User: The target is a DUF4087 domain-containing protein from Marinobacter.

Target sequence: MTRFTLLLSLLLFQGCAIAKETRCGWLDNPSPGNYWLSDKDGTWIIARQGAEQAEGVELLTPQRETDFVNMNYGYGYSCACIRVEANHDTQLIEKIYKYKQLSLEQCLDDDSIKKRNIRLRSPGERN

Starting binder sequence: MEELAKELSKNPNALKDLFSLENALGELISFVKSQGDSEEAREVEKEALKLIKAAKSLRRAIAAQ

Modelled complex:
């Protein structure tokens, strides 16, 4: 009983370490200072204006205009993979190590994440 | 833009500093809009968003170096 209880306590403490992971989904930046990622596991907060801000958020710089939905002067959303440290209890992203922009199709064709209604241009129209 | 971006890519703080400027302009927008809807507030928001767009374009160019 006592030794089993101590082993259970040690297992719970071992779960406190934050490991790097890659998460892929819809990366939203609809307004200044507000960022989140929506993937198969839900919504992960990256930054809220005047509040939380992940270390490395400045790395989230979309490089391809054709794979970014621009809603307002460069604010909008895109599909991305990010390499992060995250708190799984709060779903808060604390640090970003890498960013890769994906094509919009990669998120639109992923049935595990929320749907978005956007019109994709044909390959010839994107140029 | 490419010459400026190349020079700025040598500064290890350039992306963070530009990002901080964009955030500060966002705070200006939020403050002005919190004071009520007016033509003057909309004009401030419009001009701030133009500066934010320019800063984003510069950050993109720096990151591409």
């Amino acid at each position: 009983m006592t030794r089993f209880t101590l082993l259970l306590s040690l297992l719970l403490f071992q779960g406190c370490a934050i490991a790097k992971e890659t998460r892929c989904g819809w990366l939203d930046n609809p307004s200044p200072g507000n960022y989140w990622l929506s993937d198969k596991d839900g919504t992960w907060i990256i930054a809220r204006q005047g509040a939380e801000q992940a270390e490395g958020v400045e790395l989230l710089t979309p490089q391809r205009e054709t794979d970014f939905v621009n809603m307002n002067y460069g604010y909008g959303y895109s599909c991305a993979c990010i390499r992060v440290e995250a708190n799984h209890d709060t779903q808060l992203i604390e640090k970003i190590y890498k960013y890769k922009q994906l094509s919009l199709e990669q998120c639109l064709d992923d049935d595990s994440i929320k749907k978005r209604n956007i019109r994709l241009r044909s390959p010839g129209e994107r140029n | 833009m490419e010459e400026l971006a190349k020079e700025l890519s040598k500064n290890p703080n350039a992306l963070k500093d530009l990002f901080s400027l964009e955030n500060a302009l966002g705070e200006l927008i939020s403050f002005v809009k919190s004071q009520g809807d007016s033509e003057e507030a909309r004009e401030v928001e419009k001009e701030a968003l133009k500066l934010i767009k320019a800063a984003k374009s510069l950050r993109r160019a720096i990151a591409a170096q």

Expert: Every structure and binding outcome discussed here is a computational prediction, not a measurement.

User: What happens with K46R, K53L, K56Y and R60L, in the binder's third helix?

Expert: This variant is much less likely to bind, by the model, and has no reliable placement. Binder Lys46 and Lys53 only graze the target, but Lys56 lies against target Gly74 and Tyr75, and Arg60 forms a salt bridge with target Glu65. Leucine cannot make that bridge, which may contribute. The starting design remains the current lead.

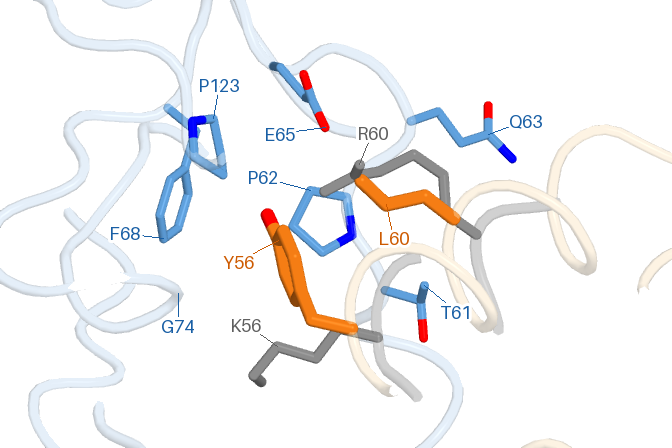
K56Y and R60L near target Glu65 and Gly74, with old side chains gray, new ones orange and target residues blue. Here and below, any dashes link polar atoms that lie close in one sampled model; the text follows the consensus of the predictions, so the two can differ.

User: What about F19Y, E27Y, K56P and A63R?

Expert: Together they are computed to be strongly favorable, and all carry into the current lead. In the second helix, Tyr19 keeps phenylalanine's contacts with target Tyr35 and Val57 and adds a hydrogen bond to target Gln53, while Tyr27 settles against target Gly50. In the third, Pro56 takes over lysine's place on target Gly74 and Tyr75, and Arg63 reaches the backbone of target Leu59, beyond alanine's range.

The binder also shifts: its Glu22 gains a hydrogen bond to target Tyr75, while its Arg59 and Arg60 give up bonds to the target backbone. No single substitution can take the credit.

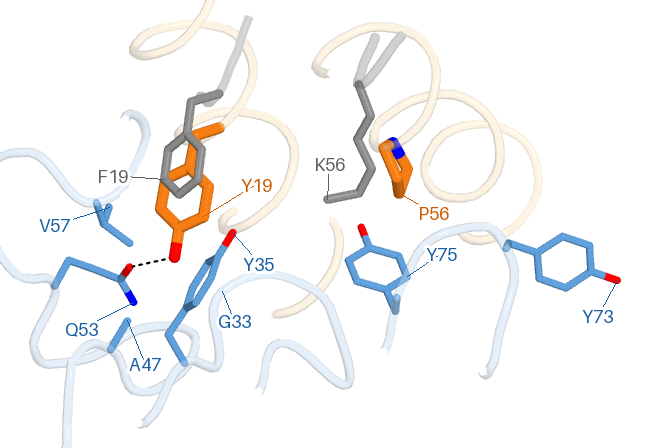
F19Y and K56P with target Tyr35, Gln53, Val57 and Tyr75.

User: How do L15I, K16Q, G26L and I52K fare?

Expert: The variant is predicted to bind far more weakly. The binder sits differently, with positions 15 and 16 leaving target Glu58 and Leu26 moving against it. Binder Lys52 trades isoleucine's contacts with target Pro32 and Tyr75 for a salt bridge to that glutamate, suggesting that a charge suits the original nonpolar patch poorly.

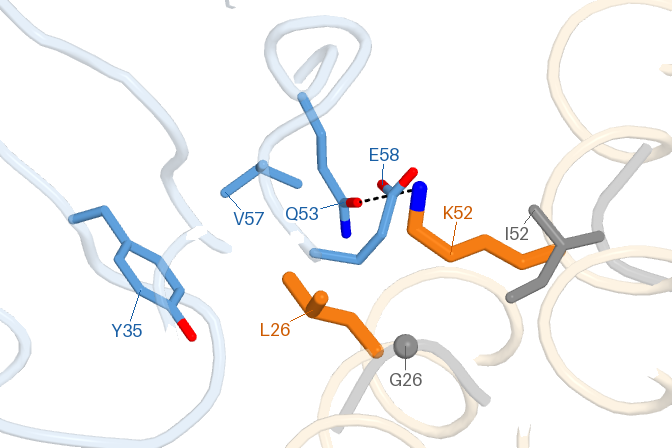
G26L and I52K near target Gln53, Val57 and Glu58, with the old binder superimposed on the new pose.

User: And E22Q with R63M?

Expert: The pair is predicted to be very harmful, leaving the binding mode uncertain. In the current lead, Glu22 hydrogen-bonds to target Tyr75 and Arg63 to the target backbone. Glutamine is a weaker acceptor than glutamate, and methionine's side chain cannot donate a hydrogen bond, so either could matter.

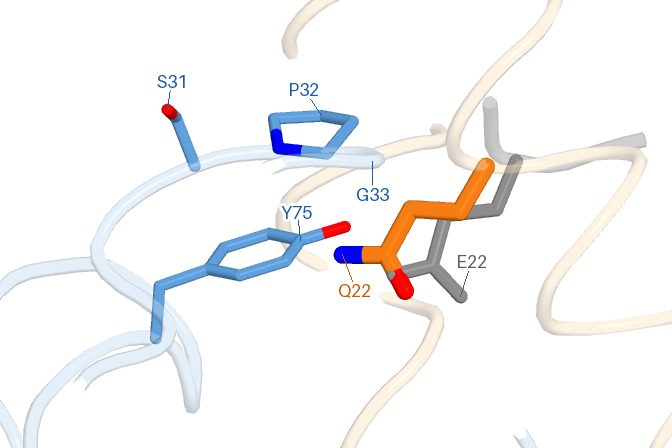
E22Q near target Pro32 and Tyr75, overlaid on the earlier design's pose.

User: What do Y27F, K53R, P56R and R59D do?

Expert: They are computed to be strongly unfavorable. The binder relocates: its Phe27 moves from target Gly50 to Leu120, and its Arg53 leaves target Tyr73 for salt bridges with Asp67 and Glu105. Binder Arg56 bonds to a different stretch of target backbone, and Asp59 loses arginine's link to target Thr61. The new polar contacts apparently do not make up for the old site.

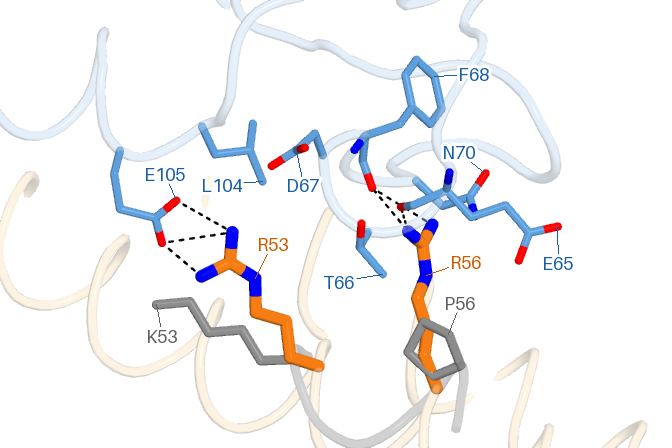
P56R and K53R near target Glu65, Asp67, Phe68 and Glu105, with the old binder superimposed on the new pose.

User: How about N23Q and P56H?

Expert: Binding becomes much less likely, by the model, which finds no dependable arrangement. Binder Asn23 hydrogen-bonds to the backbone of target Gly50, and glutamine's extra length might spoil that geometry. Histidine may also fit less neatly than proline against target Gly74 and Tyr75.

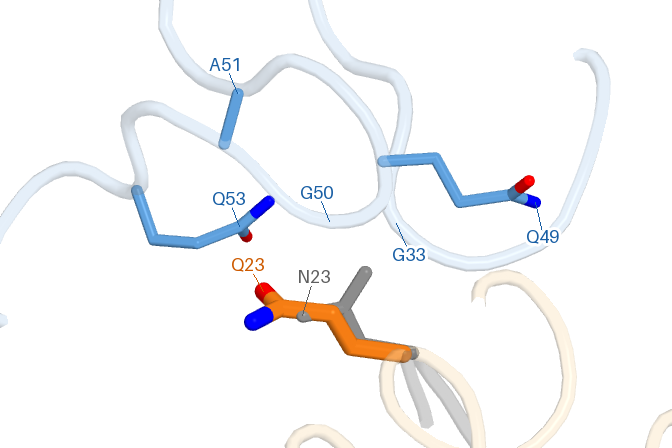
N23Q near target Gly33, Gln49 and Gly50, overlaid on the earlier design's pose.

User: What comes of L15M with P56A?

Expert: Much weaker binding is predicted, with no trustworthy pose. Binder Leu15 rests against target Glu58, and methionine is a more flexible replacement. Alanine usually suits a helix better than proline, but it offers less surface to target Gly74 and Tyr75, which may count for more here.

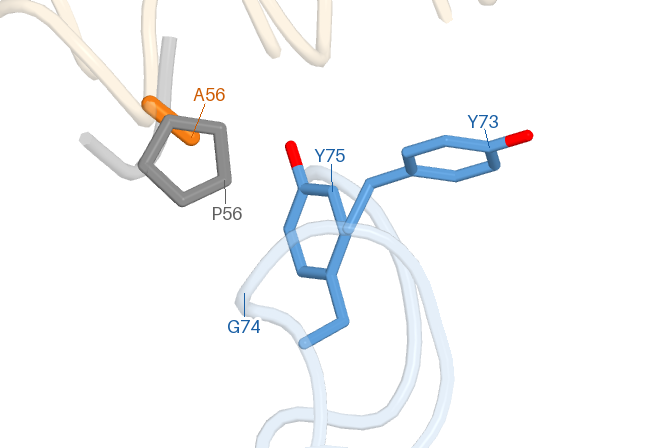
P56A beside target Tyr73, Gly74 and Tyr75, overlaid on the earlier design's pose.

User: And E22R plus R63V?

Expert: These are predicted to be very harmful, and the binder's position is unresolved. Arginine turns the acceptor facing target Tyr75 into a positively charged donor, while valine lacks the reach and polarity of binder Arg63. The same positions changed together earlier, so their effects remain entangled.

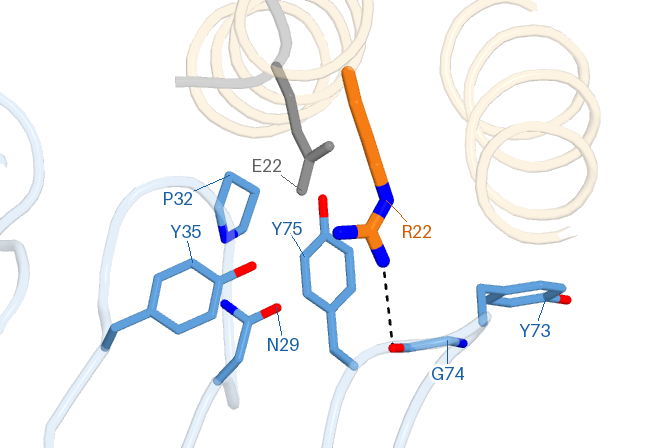
E22R near target Pro32, Tyr35 and Tyr75.

User: What about Y27I and S30N?

Expert: This variant is predicted to bind more tightly and becomes the current lead. Binder Ile27 lies against target Gly50 as tyrosine did, so that contact needs no aromatic ring. Binder Asn30 preserves serine's hydrogen bond to target Gln49, which binder Asn23 now touches too. A snugger fit along this loop is a plausible explanation.

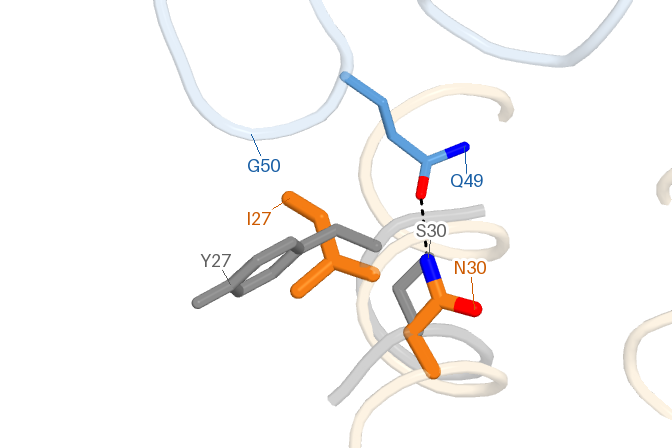
Y27I and S30N beside target Gln49 and Gly50.

User: How does the binder take G26L and A55S?

Expert: The combination is computed to be highly unfavorable. Binder Leu26 presses against target Pro32 and Gln49, where glycine made little contact, but binder Asn23 loses touch with target Gly33 and Gln49, and Tyr19 sits less closely against target Gln53. Binder Ser55, like alanine, only brushes target Tyr75. The leucine may wedge its neighbors away.

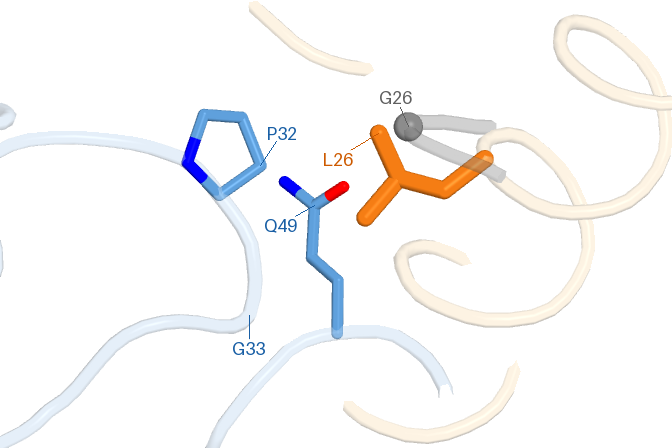
G26L with target Pro32, Gly33 and Gln49.

User: What happens with K16F and R60Q?

Expert: By the model, this variant is far less likely to bind, and no clear complex emerges. Binder Lys16 lies beside target Glu58, and Arg60 both pairs with target Glu65 and hydrogen-bonds to the Gly74 backbone. Removing positive charges next to these glutamates is a reasonable suspect.

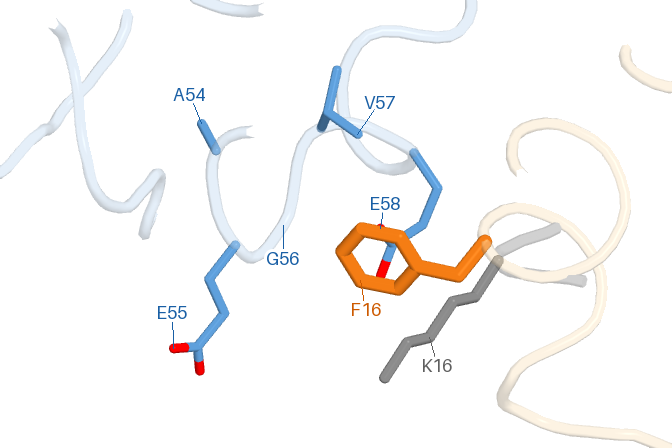
K16F near target Val57 and Glu58, overlaid on the earlier design's pose.

User: And K53L with R59Q?

Expert: A large loss in binding is predicted, with the placement left in doubt. Binder Lys53 lies along target Tyr73, and Arg59 hydrogen-bonds to target Thr61. Both replacements are shorter and uncharged, so they may fail to sustain those contacts.

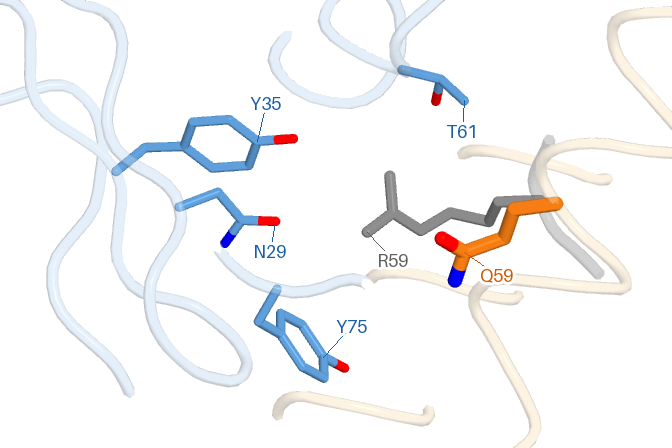
R59Q near target Thr61 and Tyr75, overlaid on the earlier design's pose.

User: What do L15F and K53Y give?

Expert: They are predicted to be very harmful. Binder Phe15 still touches target Glu58, and Tyr53 retains the contact with target Tyr73 while adding a hydrogen bond to Asn72. Nothing in these contacts accounts for the drop.

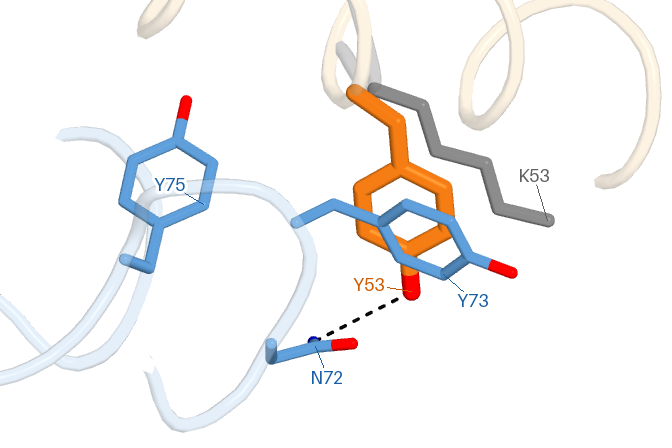
K53Y with target Asn72, Tyr73 and Tyr75.

User: How about Y19H and I52V?

Expert: The pair is computed to be favorable, and both join the current lead. Binder His19 no longer reaches target Gly33 but keeps tyrosine's contacts with target Tyr35 and Val57 and its hydrogen bond to Gln53. Binder Val52 covers target Pro32 and Tyr75 as isoleucine did, while Arg59 now touches target Thr61 without a hydrogen bond. The smaller side chains may seat more comfortably, though the contacts show no obvious gain.

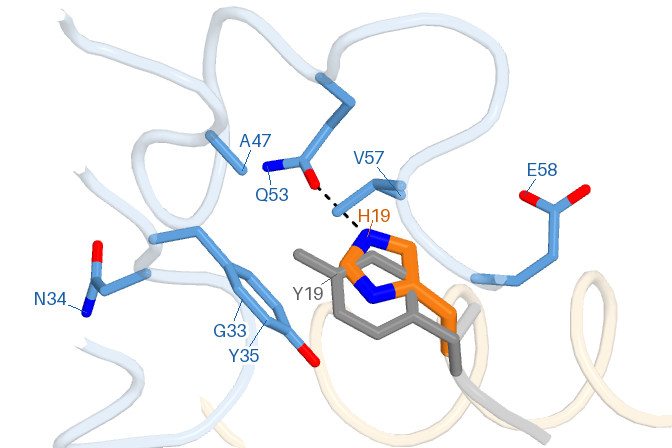
Y19H among target Gly33, Tyr35, Gln53 and Val57.

User: What follows from H19F, N23L, P56Q and R63A?

Expert: The variant is predicted to bind much more weakly. Binder Phe19 and Leu23 still touch the target but cannot make the hydrogen bonds to its Gln53 and Gly50. Binder Gln56 bonds to the target Gly74 backbone yet loses Tyr73, and Ala63 gives up arginine's bond to the target Thr61 backbone and its contact with Tyr99. Nonpolar contact seems a poor replacement for these polar links.

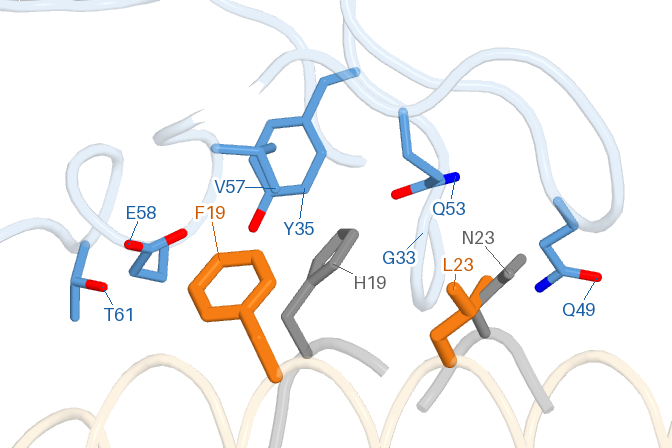
H19F and N23L near target Tyr35, Gln49, Gln53 and Val57.

User: And E22A with P56D?

Expert: These are computed to be strongly unfavorable. Binder Ala22 loses the hydrogen bond to target Tyr75, and Asp56 keeps only target Gly74, leaving both flanking tyrosines. Binder Arg59 now bonds to target Tyr75, apparently without compensating. Both substitutions uncover the same ring, which points to its importance.

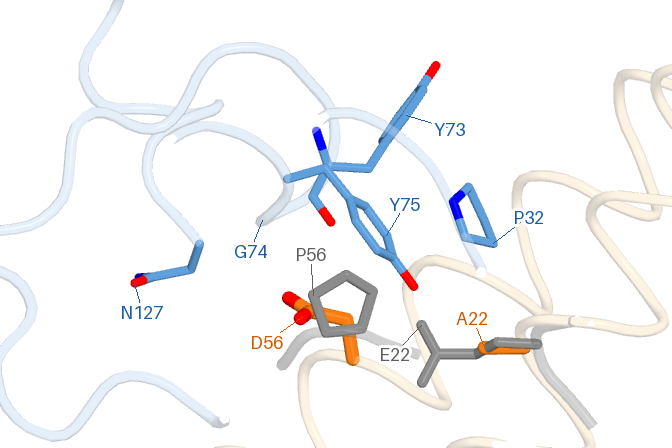
P56D and E22A with target Pro32, Tyr73, Gly74 and Tyr75.

User: What about G26A and P56G?

Expert: The model makes this variant much less likely to bind. Binder Ala26 gains contact with target Pro32 and Gln49, but Gly56 has no lasting contact with the loop that proline covered. Binder Val52 also slips from target Pro32, and Arg60 sits less closely against target Glu65. Crowding at 26 or a gap at 56 could be responsible.

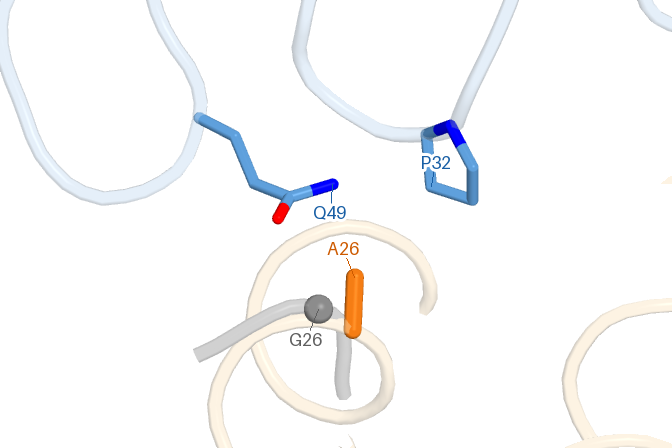
G26A beside target Pro32 and Gln49.

User: How do K16D, V52K, R59E and R63A fare?

Expert: They are predicted to be severely harmful, and the model cannot place the binder with confidence. Binder Asp16 would bring a like charge toward target Glu58, and Lys52 would put a charge against target Pro32 and Tyr75. The arginines that meet target Thr61 both disappear too, so there are several possible causes.

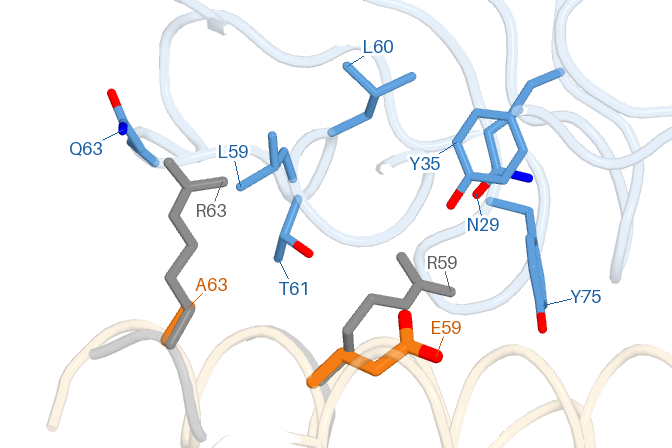
R63A and R59E near target Leu59, Thr61 and Gln63, overlaid on the earlier design's pose.

User: And H19Y with R59Y?

Expert: Far weaker binding is predicted. Binder Tyr19 regains target Gly33 and keeps the hydrogen bond to Gln53, while Tyr59 touches target Thr61 as arginine did. These contacts leave the result unexplained. Earlier leads tolerate Tyr19, which casts suspicion on losing Arg59 without isolating it.

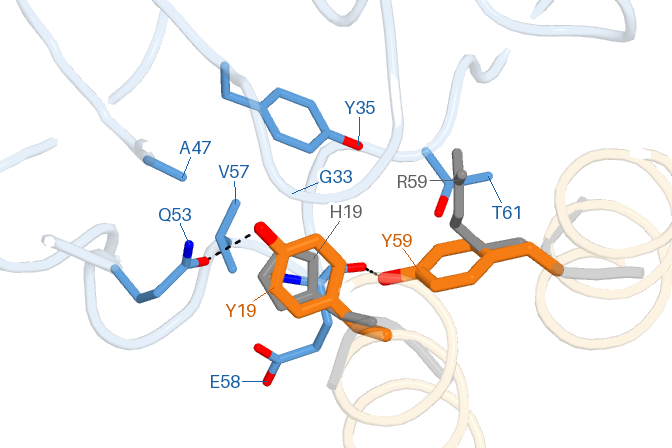
H19Y and R59Y with target Tyr35, Gln53, Val57 and Thr61.

User: Which design is best overall, and what does this target want?

Expert: The best is the variant that introduces Y19H and I52V. It differs from the start by F19H, E27I, S30N, I52V, K56P and A63R, and is predicted to bind far more tightly, with a confidently modelled interface.

Its sequence: MEELAKELSKNPNALKDLHSLENALGILINFVKSQGDSEEAREVEKEALKLVKAAPSLRRAIRAQ

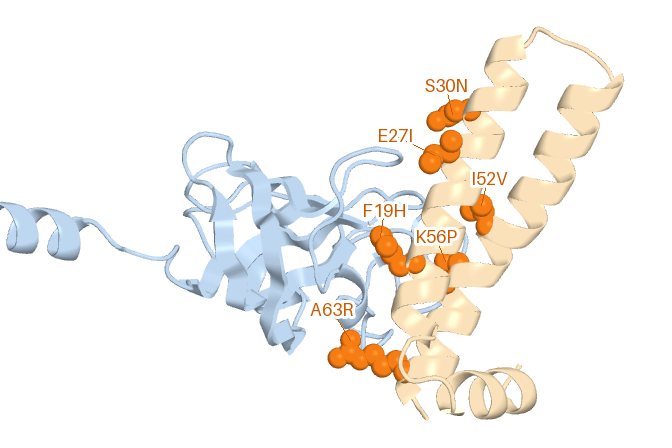
The whole final complex, with the target pale blue, the binder pale orange and side chains that differ from the start as orange spheres.

Every variant changes several residues, so preferences at single positions are inferences. On the binder's second helix, the predictions favor a ring at 19 that meets target Tyr35 and Val57 and hydrogen-bonds to Gln53, with histidine in the best design. They favor Glu22 as an acceptor for target Tyr75, and Asn23, Ile27 and Asn30 along target Gln49 and Gly50. Binder Leu15 and Lys16 flank target Glu58, and position 26 appears best left as glycine.

On the third helix, they favor compact nonpolar side chains, Val52 and Pro56, against target Pro32 and the loop from Tyr73 to Tyr75. Long, positively charged side chains complete the binder's interface: Lys53 along target Tyr73, Arg60 paired with target Glu65, and Arg59 and Arg63 at target Thr61.

The predictions argue against adding bulk at binder position 26, putting a charge at 52, or replacing Pro56, Glu22 or those basic residues. Extra contacts alone are a poor guide, since several variants gain them and are still predicted to bind much more weakly.